The target is large ribosomal subunit protein uL24 from Clostridium perfringens.

Target sequence: MKVHVRKNDTVVVISGKDKGKTGEVLRVIPKTGKVVVKGVNLVKKHQKPNRQNMQGGIIEMEAAINSSKVMLFCEKCKKATRISHKLLEDGAKVRVCKKCGETF

Starting minibinder sequence: SRLRRLRRRFAKAVEEEVDYDDPEDLEVYREYKKMERTRYSLEELEEALFEFYEIGKKLKFSAEIMEALFELWDEVEEELERERRRR

The two are predicted to dock like this:
Amino acid sequence: MKVHVRKNDTVVVISGKDKGKTGEVLRVIPKTGKVVVKGVNLVKKHQKPNRQNMQGGIIEMEAAINSSKVMLFCEKCKKATRISHKLLEDGAKVRVCKKCGETF
Amino acid sequence: SRLRRLRRRFAKAVEEEVDYDDPEDLEVYREYKKMERTRYSLEELEEALFEFYEIGKKLKFSAEIMEALFELWDEVEEELERERRRR
Repeated sequence: MKVHVRKNDTVVVISGKDKGKTGEVLRVIPKTGKVVVKGVNLVKKHQKPNRQNMQGGIIEMEAAINSSKVMLFCEKCKKATRISHKLLEDGAKVRVCKKCGETF
Repeated sequence: SRLRRLRRRFAKAVEEEVDYDDPEDLEVYREYKKMERTRYSLEELEEALFEFYEIGKKLKFSAEIMEALFELWDEVEEELERERRRR
């Protein structure tokens, strides 16, 4: 399954409990069409003490969200944007902001 | 057994999250498959899980895979404790 955003993109959450948050894409999970976005969909897990970490503790981690819940953030437009594609002269295909044409 | 079920759940989580086009993810998957084929003592398995935890922090694995890792790790620790009580 192809995901419309890539690792290190800045995205905006457009639906759900984290709507309006922006963050960097940390991971893309192509098989399920999900993404992990910094600061988005945070969950807490209790790590029990063990031989390697005698104290344990509560760890806060990003859970994956469906990629349909995010849009690319255009730095030039300062807003969420849909992606268009542009063919360069050498035949390469690049993503561009549908509103302003800025390359991602 | 519970340990076997948790190992399968962790394996599935790893396979679902790995981006096979990402060289770092592919290397982690290969190390996981090597671990899967290796007969470990419980102590050795626990050490391998700790190494996976460190890798998962570095590569920003999702909460889903890390939860599966912690559940497996907790069960390994419980089995180690049971072995100690039998001795």

No experiment stands behind the structures or binding outcomes described here; all are computed predictions.

## Design 1: L80K

Binder L80, in helix 4, has no stable contact with the target. True or false: L80K would boost the binder's predicted affinity.

Result: False; predicted affinity goes down, and the binder cannot be placed reliably. The contacts do not explain why, though replacing a hydrophobic side chain with a charged one might disturb the binder's fold.

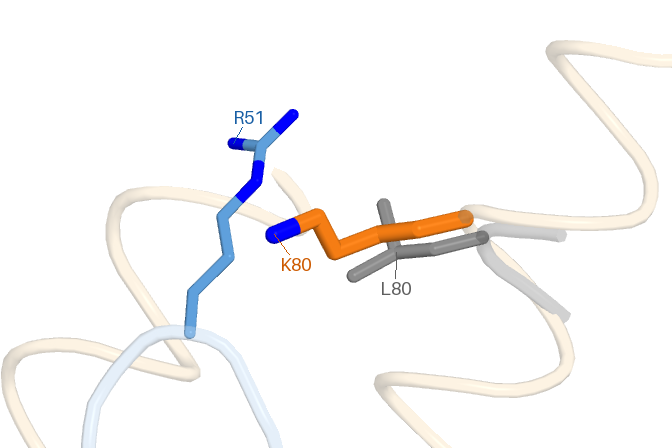
L80K near target R51, with the old side chain in gray, the new one in orange and the target in blue. Only one of the repeated predictions is pictured each time, with dashes for its possible hydrogen bonds; some don't hold up in repeat predictions, and the text doesn't count them.

## Design 2: E16D, E17F, E64L

In binder helix 1, E16 grazes target I29, K31 and T32, while E17 rests on I29 and holds R27 through a salt bridge and a backbone hydrogen bond. Binder E64, in helix 4, hydrogen-bonds to the backbone of target A64. Do these mutations improve binding, or are they a liability?

Result: They are a severe predicted liability, leaving no trustworthy pose. Phenylalanine and leucine cannot reproduce glutamate's polar interactions, a plausible cause, but no single mutation can be blamed.

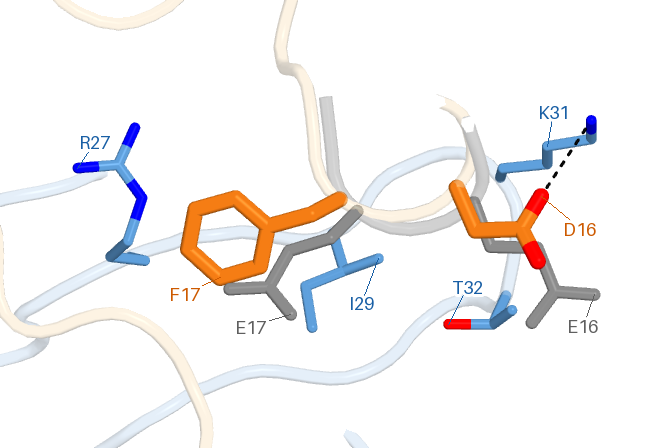
E17F and E16D with target R27, I29, K31 and T32.

## Design 3: E67I

Binder E67, in helix 4, lies against target K45 and forms a salt bridge with it. Does E67I render the binder less effective?

Result: No, it is predicted to bind more effectively, and this design becomes the parent. I67 packs against target M61, and binder E17 gains packing with target R27. A hydrophobic contact with methionine seems worth more here than the salt bridge.

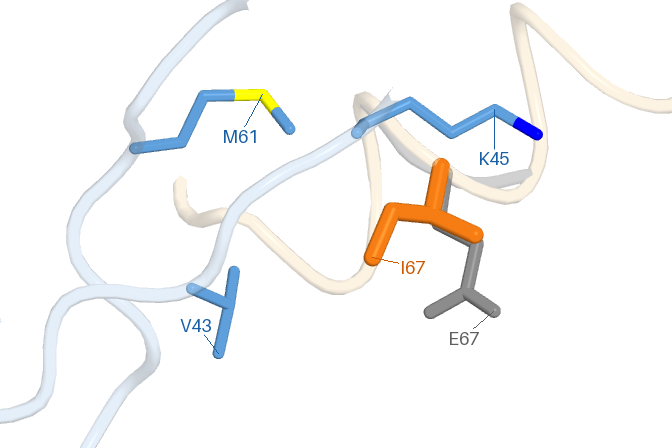
E67I with target V43, K45 and M61.

## Design 4: A63V

Binder A63, in helix 4, nestles against target M61 and A63, and its backbone hydrogen-bonds to that of target E62. True or false: A63V would raise predicted affinity.

Result: False; computed affinity falls sharply, and no dependable complex emerges. With the backbones so close, there is probably too little room for a branched valine.

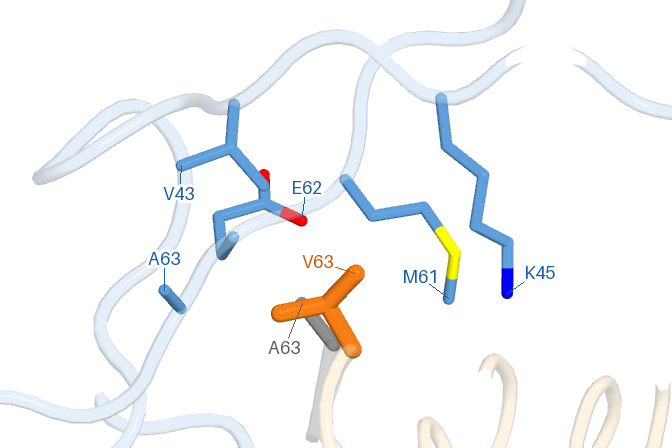
A63V with target V43, K45, M61, E62 and A63.

## Design 5: E15M, E46N, S62N

Binder E15 (helix 1) makes a backbone hydrogen bond to target K31, and binder E46 (helix 3) forms a salt bridge with target R51. The binder's loop residue S62 skims target R27, V36, E62 and A64. Do these mutations help binding or hinder it?

Result: They are predicted to hinder it. N62 gains packing with target I29 and A64 and a hydrogen bond to the A64 backbone, but M15 and N46 keep only faint contacts. Binder E64 loses its hold on target A63 and A64, as does binder I67 on target M61. The losses apparently outweigh the gains.

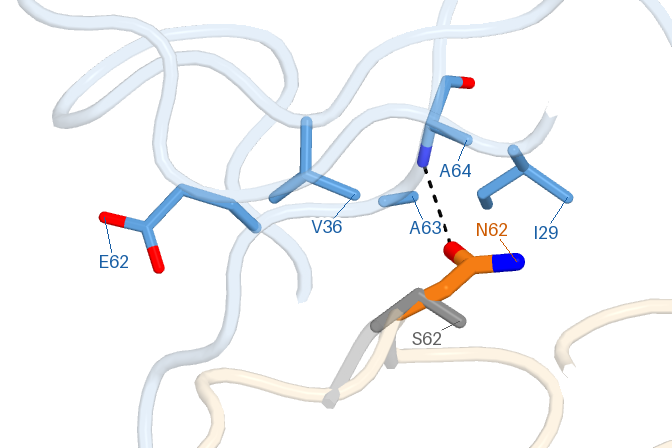
S62N with target I29, V36, E62, A63 and A64.

## Design 6: I67V

The parent's I67 sits against target M61. Does shortening it to valine make the binder less effective?

Result: No; it is predicted to be about equally effective, and I67 stays. V67 scarcely reaches M61, while binder A63 gains contact with target V43. Target R51 loses its packing with binder E46, but also the nearby like charge of binder R84. These small shifts may cancel out.

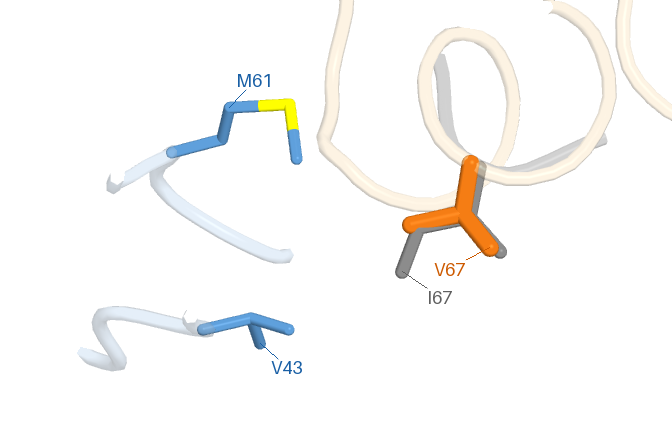
I67V with target V43 and M61.

## Design 7: L59W, A63H, D74Y

Binder L59 (helix 3) makes a backbone hydrogen bond to target R27. In helix 4, binder A63 fits against target M61, E62 and A63, and binder D74 touches target K48. True or false: these mutations would boost predicted affinity.

Result: False; modelled affinity drops steeply, and the binder's placement is uncertain. All three side chains grow. Crowding at position 63 would agree with A63V, though the other mutations may contribute.

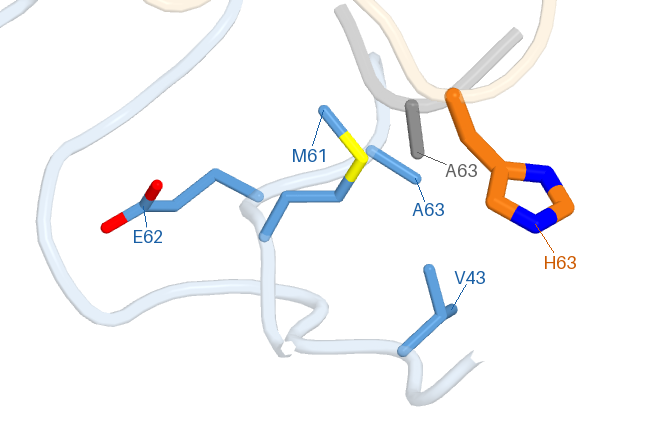
A63H with target V43, M61, E62 and A63.

## Design 8: K57R

Binder K57, in helix 3, makes no lasting target contact. Does K57R improve binding, or is it a liability?

Result: It is a major predicted liability, with no reliable bound arrangement. The mutation preserves the positive charge, and the contacts offer no explanation.

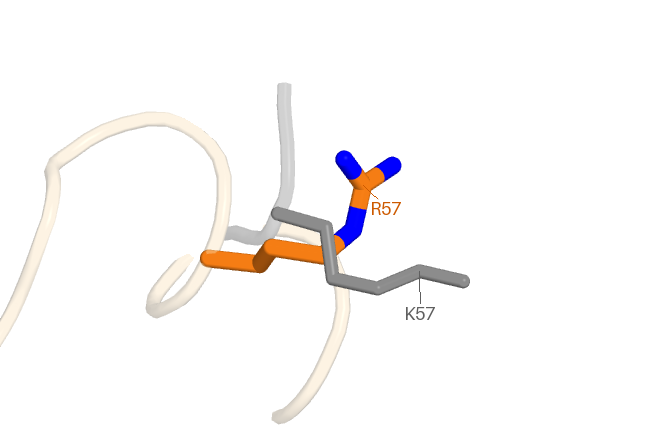
K57R, with the variant laid onto the parent's pose and no target residue close enough to draw.

## Design 9: D19E, D25T, E47K

Binder D19, in a loop, rests on target P30. Binder D25 (helix 2) forms a salt bridge with target R27, and binder E47 (helix 3) brushes target Q52. Do these mutations render the binder less effective?

Result: Yes, it is predicted to be less effective. E19 now packs against target K31 and bonds to its backbone, and binder D74 pairs with target K45. However, T25 loses the R27 salt bridge, K47 finds no steady partner, and binder E46 stops packing against target R51. Removing an acid beside R27 may be part of the cost.

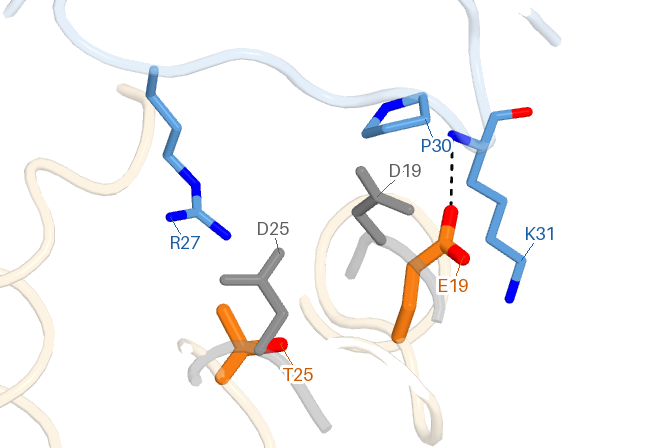
D19E and D25T with target R27, P30 and K31, the parent laid onto the new pose.

## Design 10: E64L, F70W, W73E

Along binder helix 4, E64 touches target A63 and bonds to the A64 backbone, F70 covers target K45, Q47, I59 and M61, and W73 lies against target N50 and Q52. True or false: these mutations would strengthen predicted binding.

Result: False; predicted binding is far weaker, without a credible pose. A lost hydrogen bond at 64, extra bulk at 70 and a lost aromatic surface at 73 could each play a part.

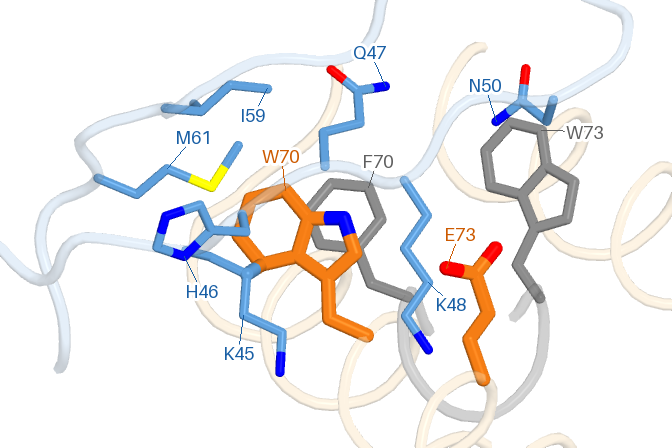
F70W and W73E with target residues including K45, Q47, N50, I59 and M61.

## Design 11: Y32M, K60H, E71D

Binder Y32 (helix 2) has no consistent target contact, binder K60 (loop) leans on target L26, and binder E71 (helix 4) only just reaches target K45. Do these mutations improve binding, or are they a liability?

Result: They improve predicted binding, and all three enter the parent. H60 packs against both target L26 and R27, D71 forms a salt bridge with target K45, and M32 remains unengaged. Binder E16 gains a salt bridge with target K31, while binder E17 and F61 lose packing with R27. The ring at 60 and the shorter acid at 71 are plausible contributors, but neither is tested alone.

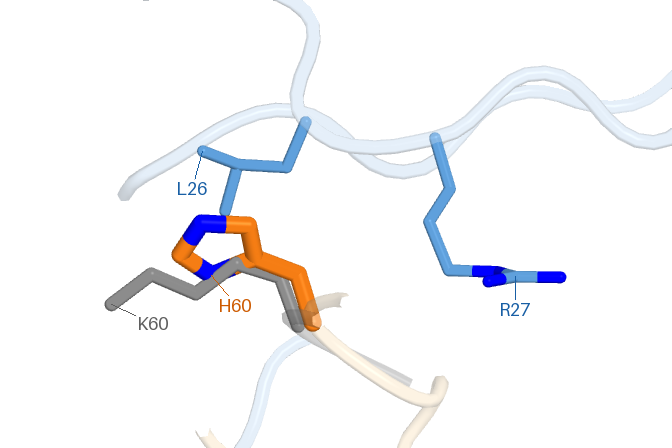
K60H with target L26 and R27.

## Design 12: F61H, A63K, L80E

The binder's loop residue F61 now only grazes target R27. Binder A63 still sits against target M61, E62 and A63, and binder L80 has no steady target partner. Do these mutations make the binder less effective?

Result: Yes, far less effective in the prediction, which yields no convincing complex. A long lysine probably fits poorly at 63, and a charge at 80 was unfavorable before, but the effects cannot be separated.

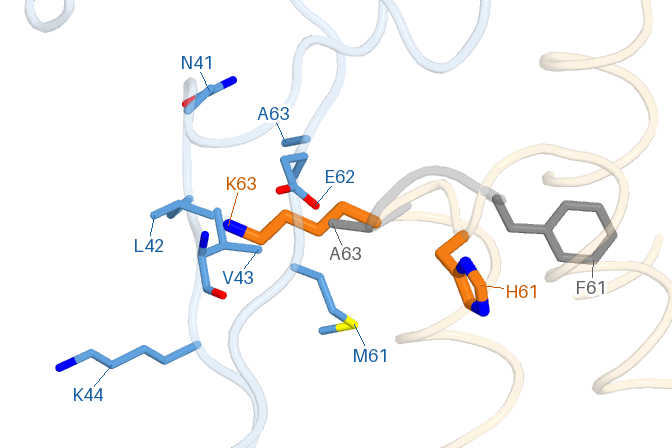
A63K and F61H laid onto the parent's pose, with target residues including V43, M61, E62 and A63.

## Design 13: E17V, D19F, D25Q

Binder E17 and D25 both form salt bridges with target R27. E17 also touches target I29, and binder D19 touches target P30. True or false: replacing these acids would boost predicted affinity.

Result: False; computed affinity goes down greatly. V17 keeps only the backbone hydrogen bond to R27, while F19 and Q25 make glancing contacts. Binder F61 regains packing with R27, but both R27 salt bridges vanish, as does that between binder E16 and target K31. This basic patch appears to favor acidic partners.

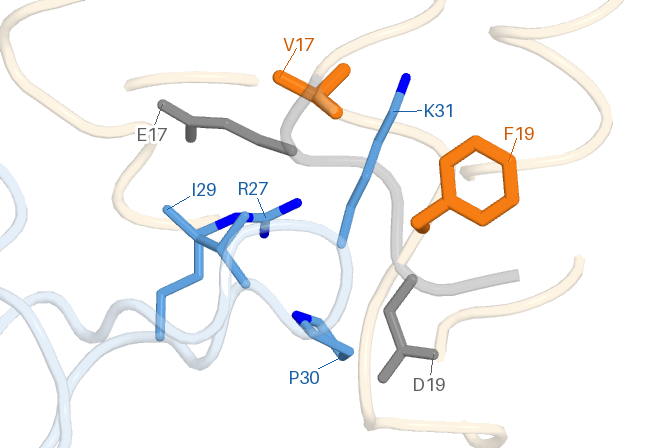
E17V and D19F with target R27, I29, P30 and K31.

## Design 14: F50H

Binder F50, in helix 3, lies against target Q52. Does F50H improve binding, or is it a liability?

Result: Neither; it is predicted to be neutral, and the parent is unchanged. H50 keeps the Q52 contact, although binder I67 loses one with target K45. Either ring seems adequate beside this glutamine.

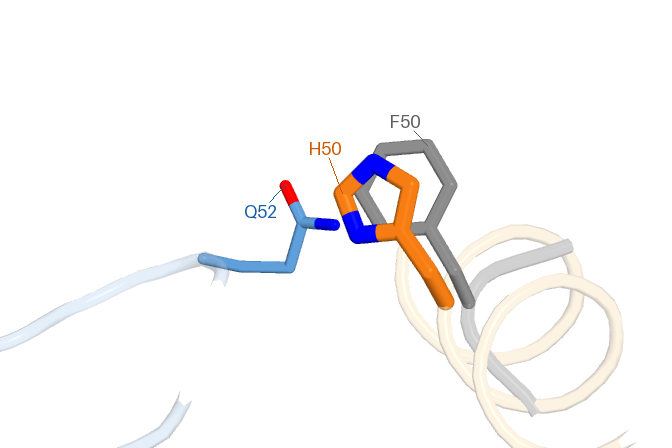
F50H with target Q52.

## Design 15: W73Y

Binder W73 rests on target N50 and Q52, both in a loop. Does W73Y render the binder less effective?

Result: No; modelled binding is about equal, and W73 stays. Y73 still touches N50 and hydrogen-bonds to Q52. Elsewhere, gains such as a hydrogen bond from binder D74 to target Q47 may offset losses such as the salt bridge from binder D22 to target K7.

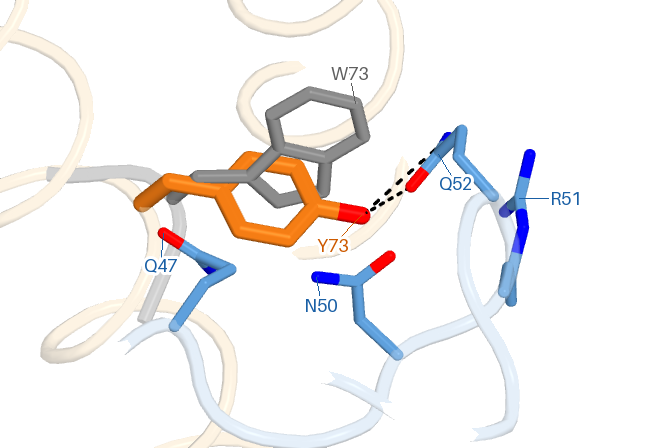
W73Y with target Q47, N50, R51 and Q52.

## Design 16: F50H, F52L, F70M

In binder helix 3, F50 contacts target Q52 and F52 has no regular target contact. Binder F70 lies across target K45, Q47 and I59. True or false: these mutations would raise predicted affinity.

Result: True, predicted affinity goes up, and this design becomes the parent. H50 adds a hydrogen bond to Q52, M70 retains K45 and Q47, and L52 stays unengaged. Binder F61 regains target R27, while binder E16, E17 and D19 each lose an interaction. Since F50H alone was neutral, the gain probably involves the flexible M70, L52 or the combination.

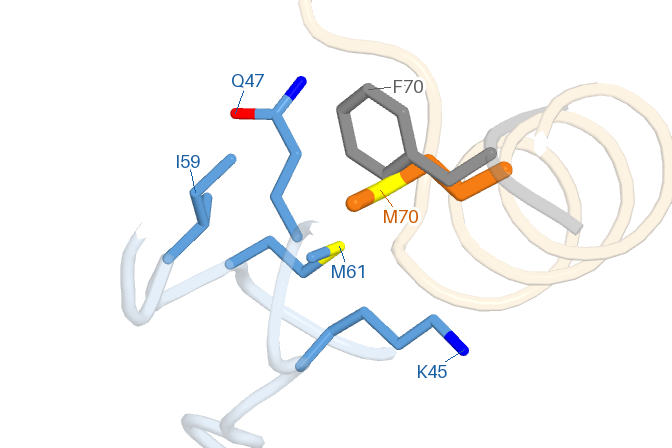
F70M with target K45, Q47, I59 and M61.

## Design 17: K57R, E64Q, E79R

Binder K57 (helix 3) and E79 (helix 4) lack stable target contacts. Binder E64 touches target A63 and bonds to the backbone of target A64. Do these mutations help binding or hinder it?

Result: Neither; predicted binding stays about level, and the parent is retained. R57 hydrogen-bonds to the backbone of target E60, Q64 and R79 have no steady partners, and binder I67 loses target M61. The new bond may balance the losses. K57R fared very badly in an earlier parent, so its effect seems to depend on context.

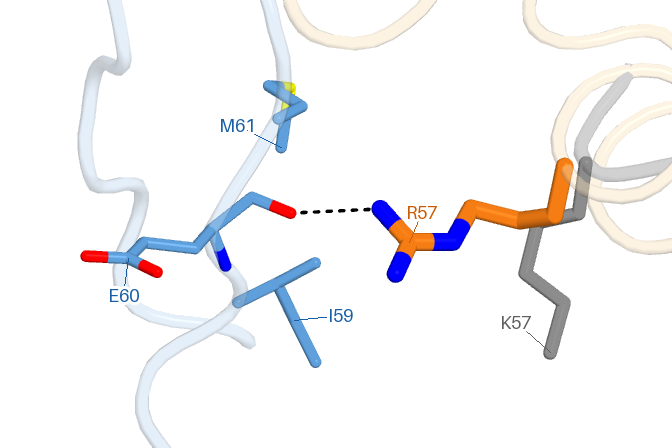
K57R with target I59, E60 and M61.

## Design 18: D74E

Binder D74, in helix 4, sits against target K48. Does D74E make the binder less effective?

Result: No; it is expected to bind about as well, and D74 stays. The longer E74 keeps K48 and adds a salt bridge with target K45. That may bring little because binder D71 already pairs with this lysine.

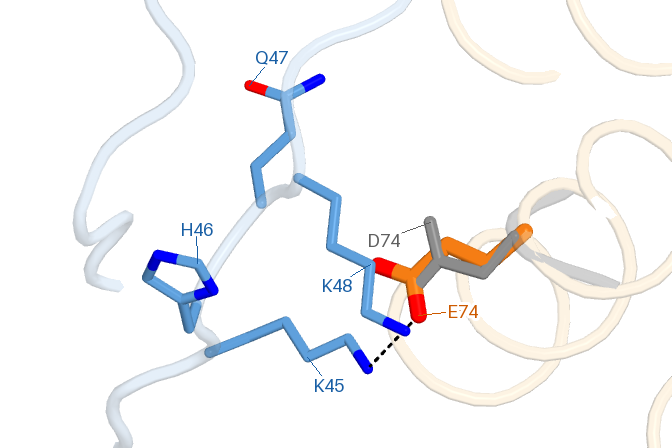
D74E with target K45, H46, Q47 and K48.

## The best design and its lessons

Design 16 is the best overall and is predicted to bind far better than the start, with a confidently modelled interface. It carries Y32M, F50H, F52L, K60H, E67I, F70M and E71D.

Final sequence: SRLRRLRRRFAKAVEEEVDYDDPEDLEVYREMKKMERTRYSLEELEEALHELYEIGKKLHFSAEIMIALMDLWDEVEEELERERRRR

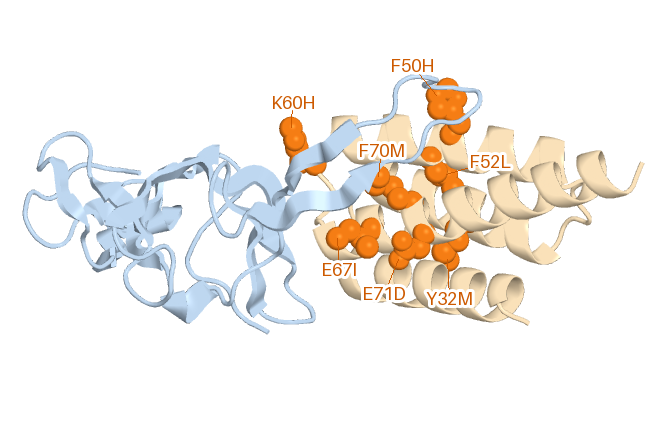
The final complex, with the target in pale blue, the binder in pale orange and side chains that differ from the start as orange spheres.

The predictions favor a binder whose helix 4 lies close against the target's strands. That means a small alanine at binder position 63, where the backbones meet, and an aliphatic residue, isoleucine or valine, at 67 near target M61. Methionine at binder position 70 is compatible with target K45 and Q47. Facing target Q52, the binder accepts phenylalanine or histidine at 50 and tryptophan or tyrosine at 73.

Around this center, the predictions favor acids opposite the target's basic residues: binder E17 and D25 for target R27, binder D71 for target K45, and binder E77 and E78 for target R51 and K48. Binder L59, H60 and F61 further enclose R27 through a backbone hydrogen bond and ring packing.

They argue against enlarging binder position 63, stripping the acids around target R27, or putting a charge at binder position 80. An extra salt bridge does not by itself raise predicted affinity, and at binder position 67 hydrophobic packing is favored over one.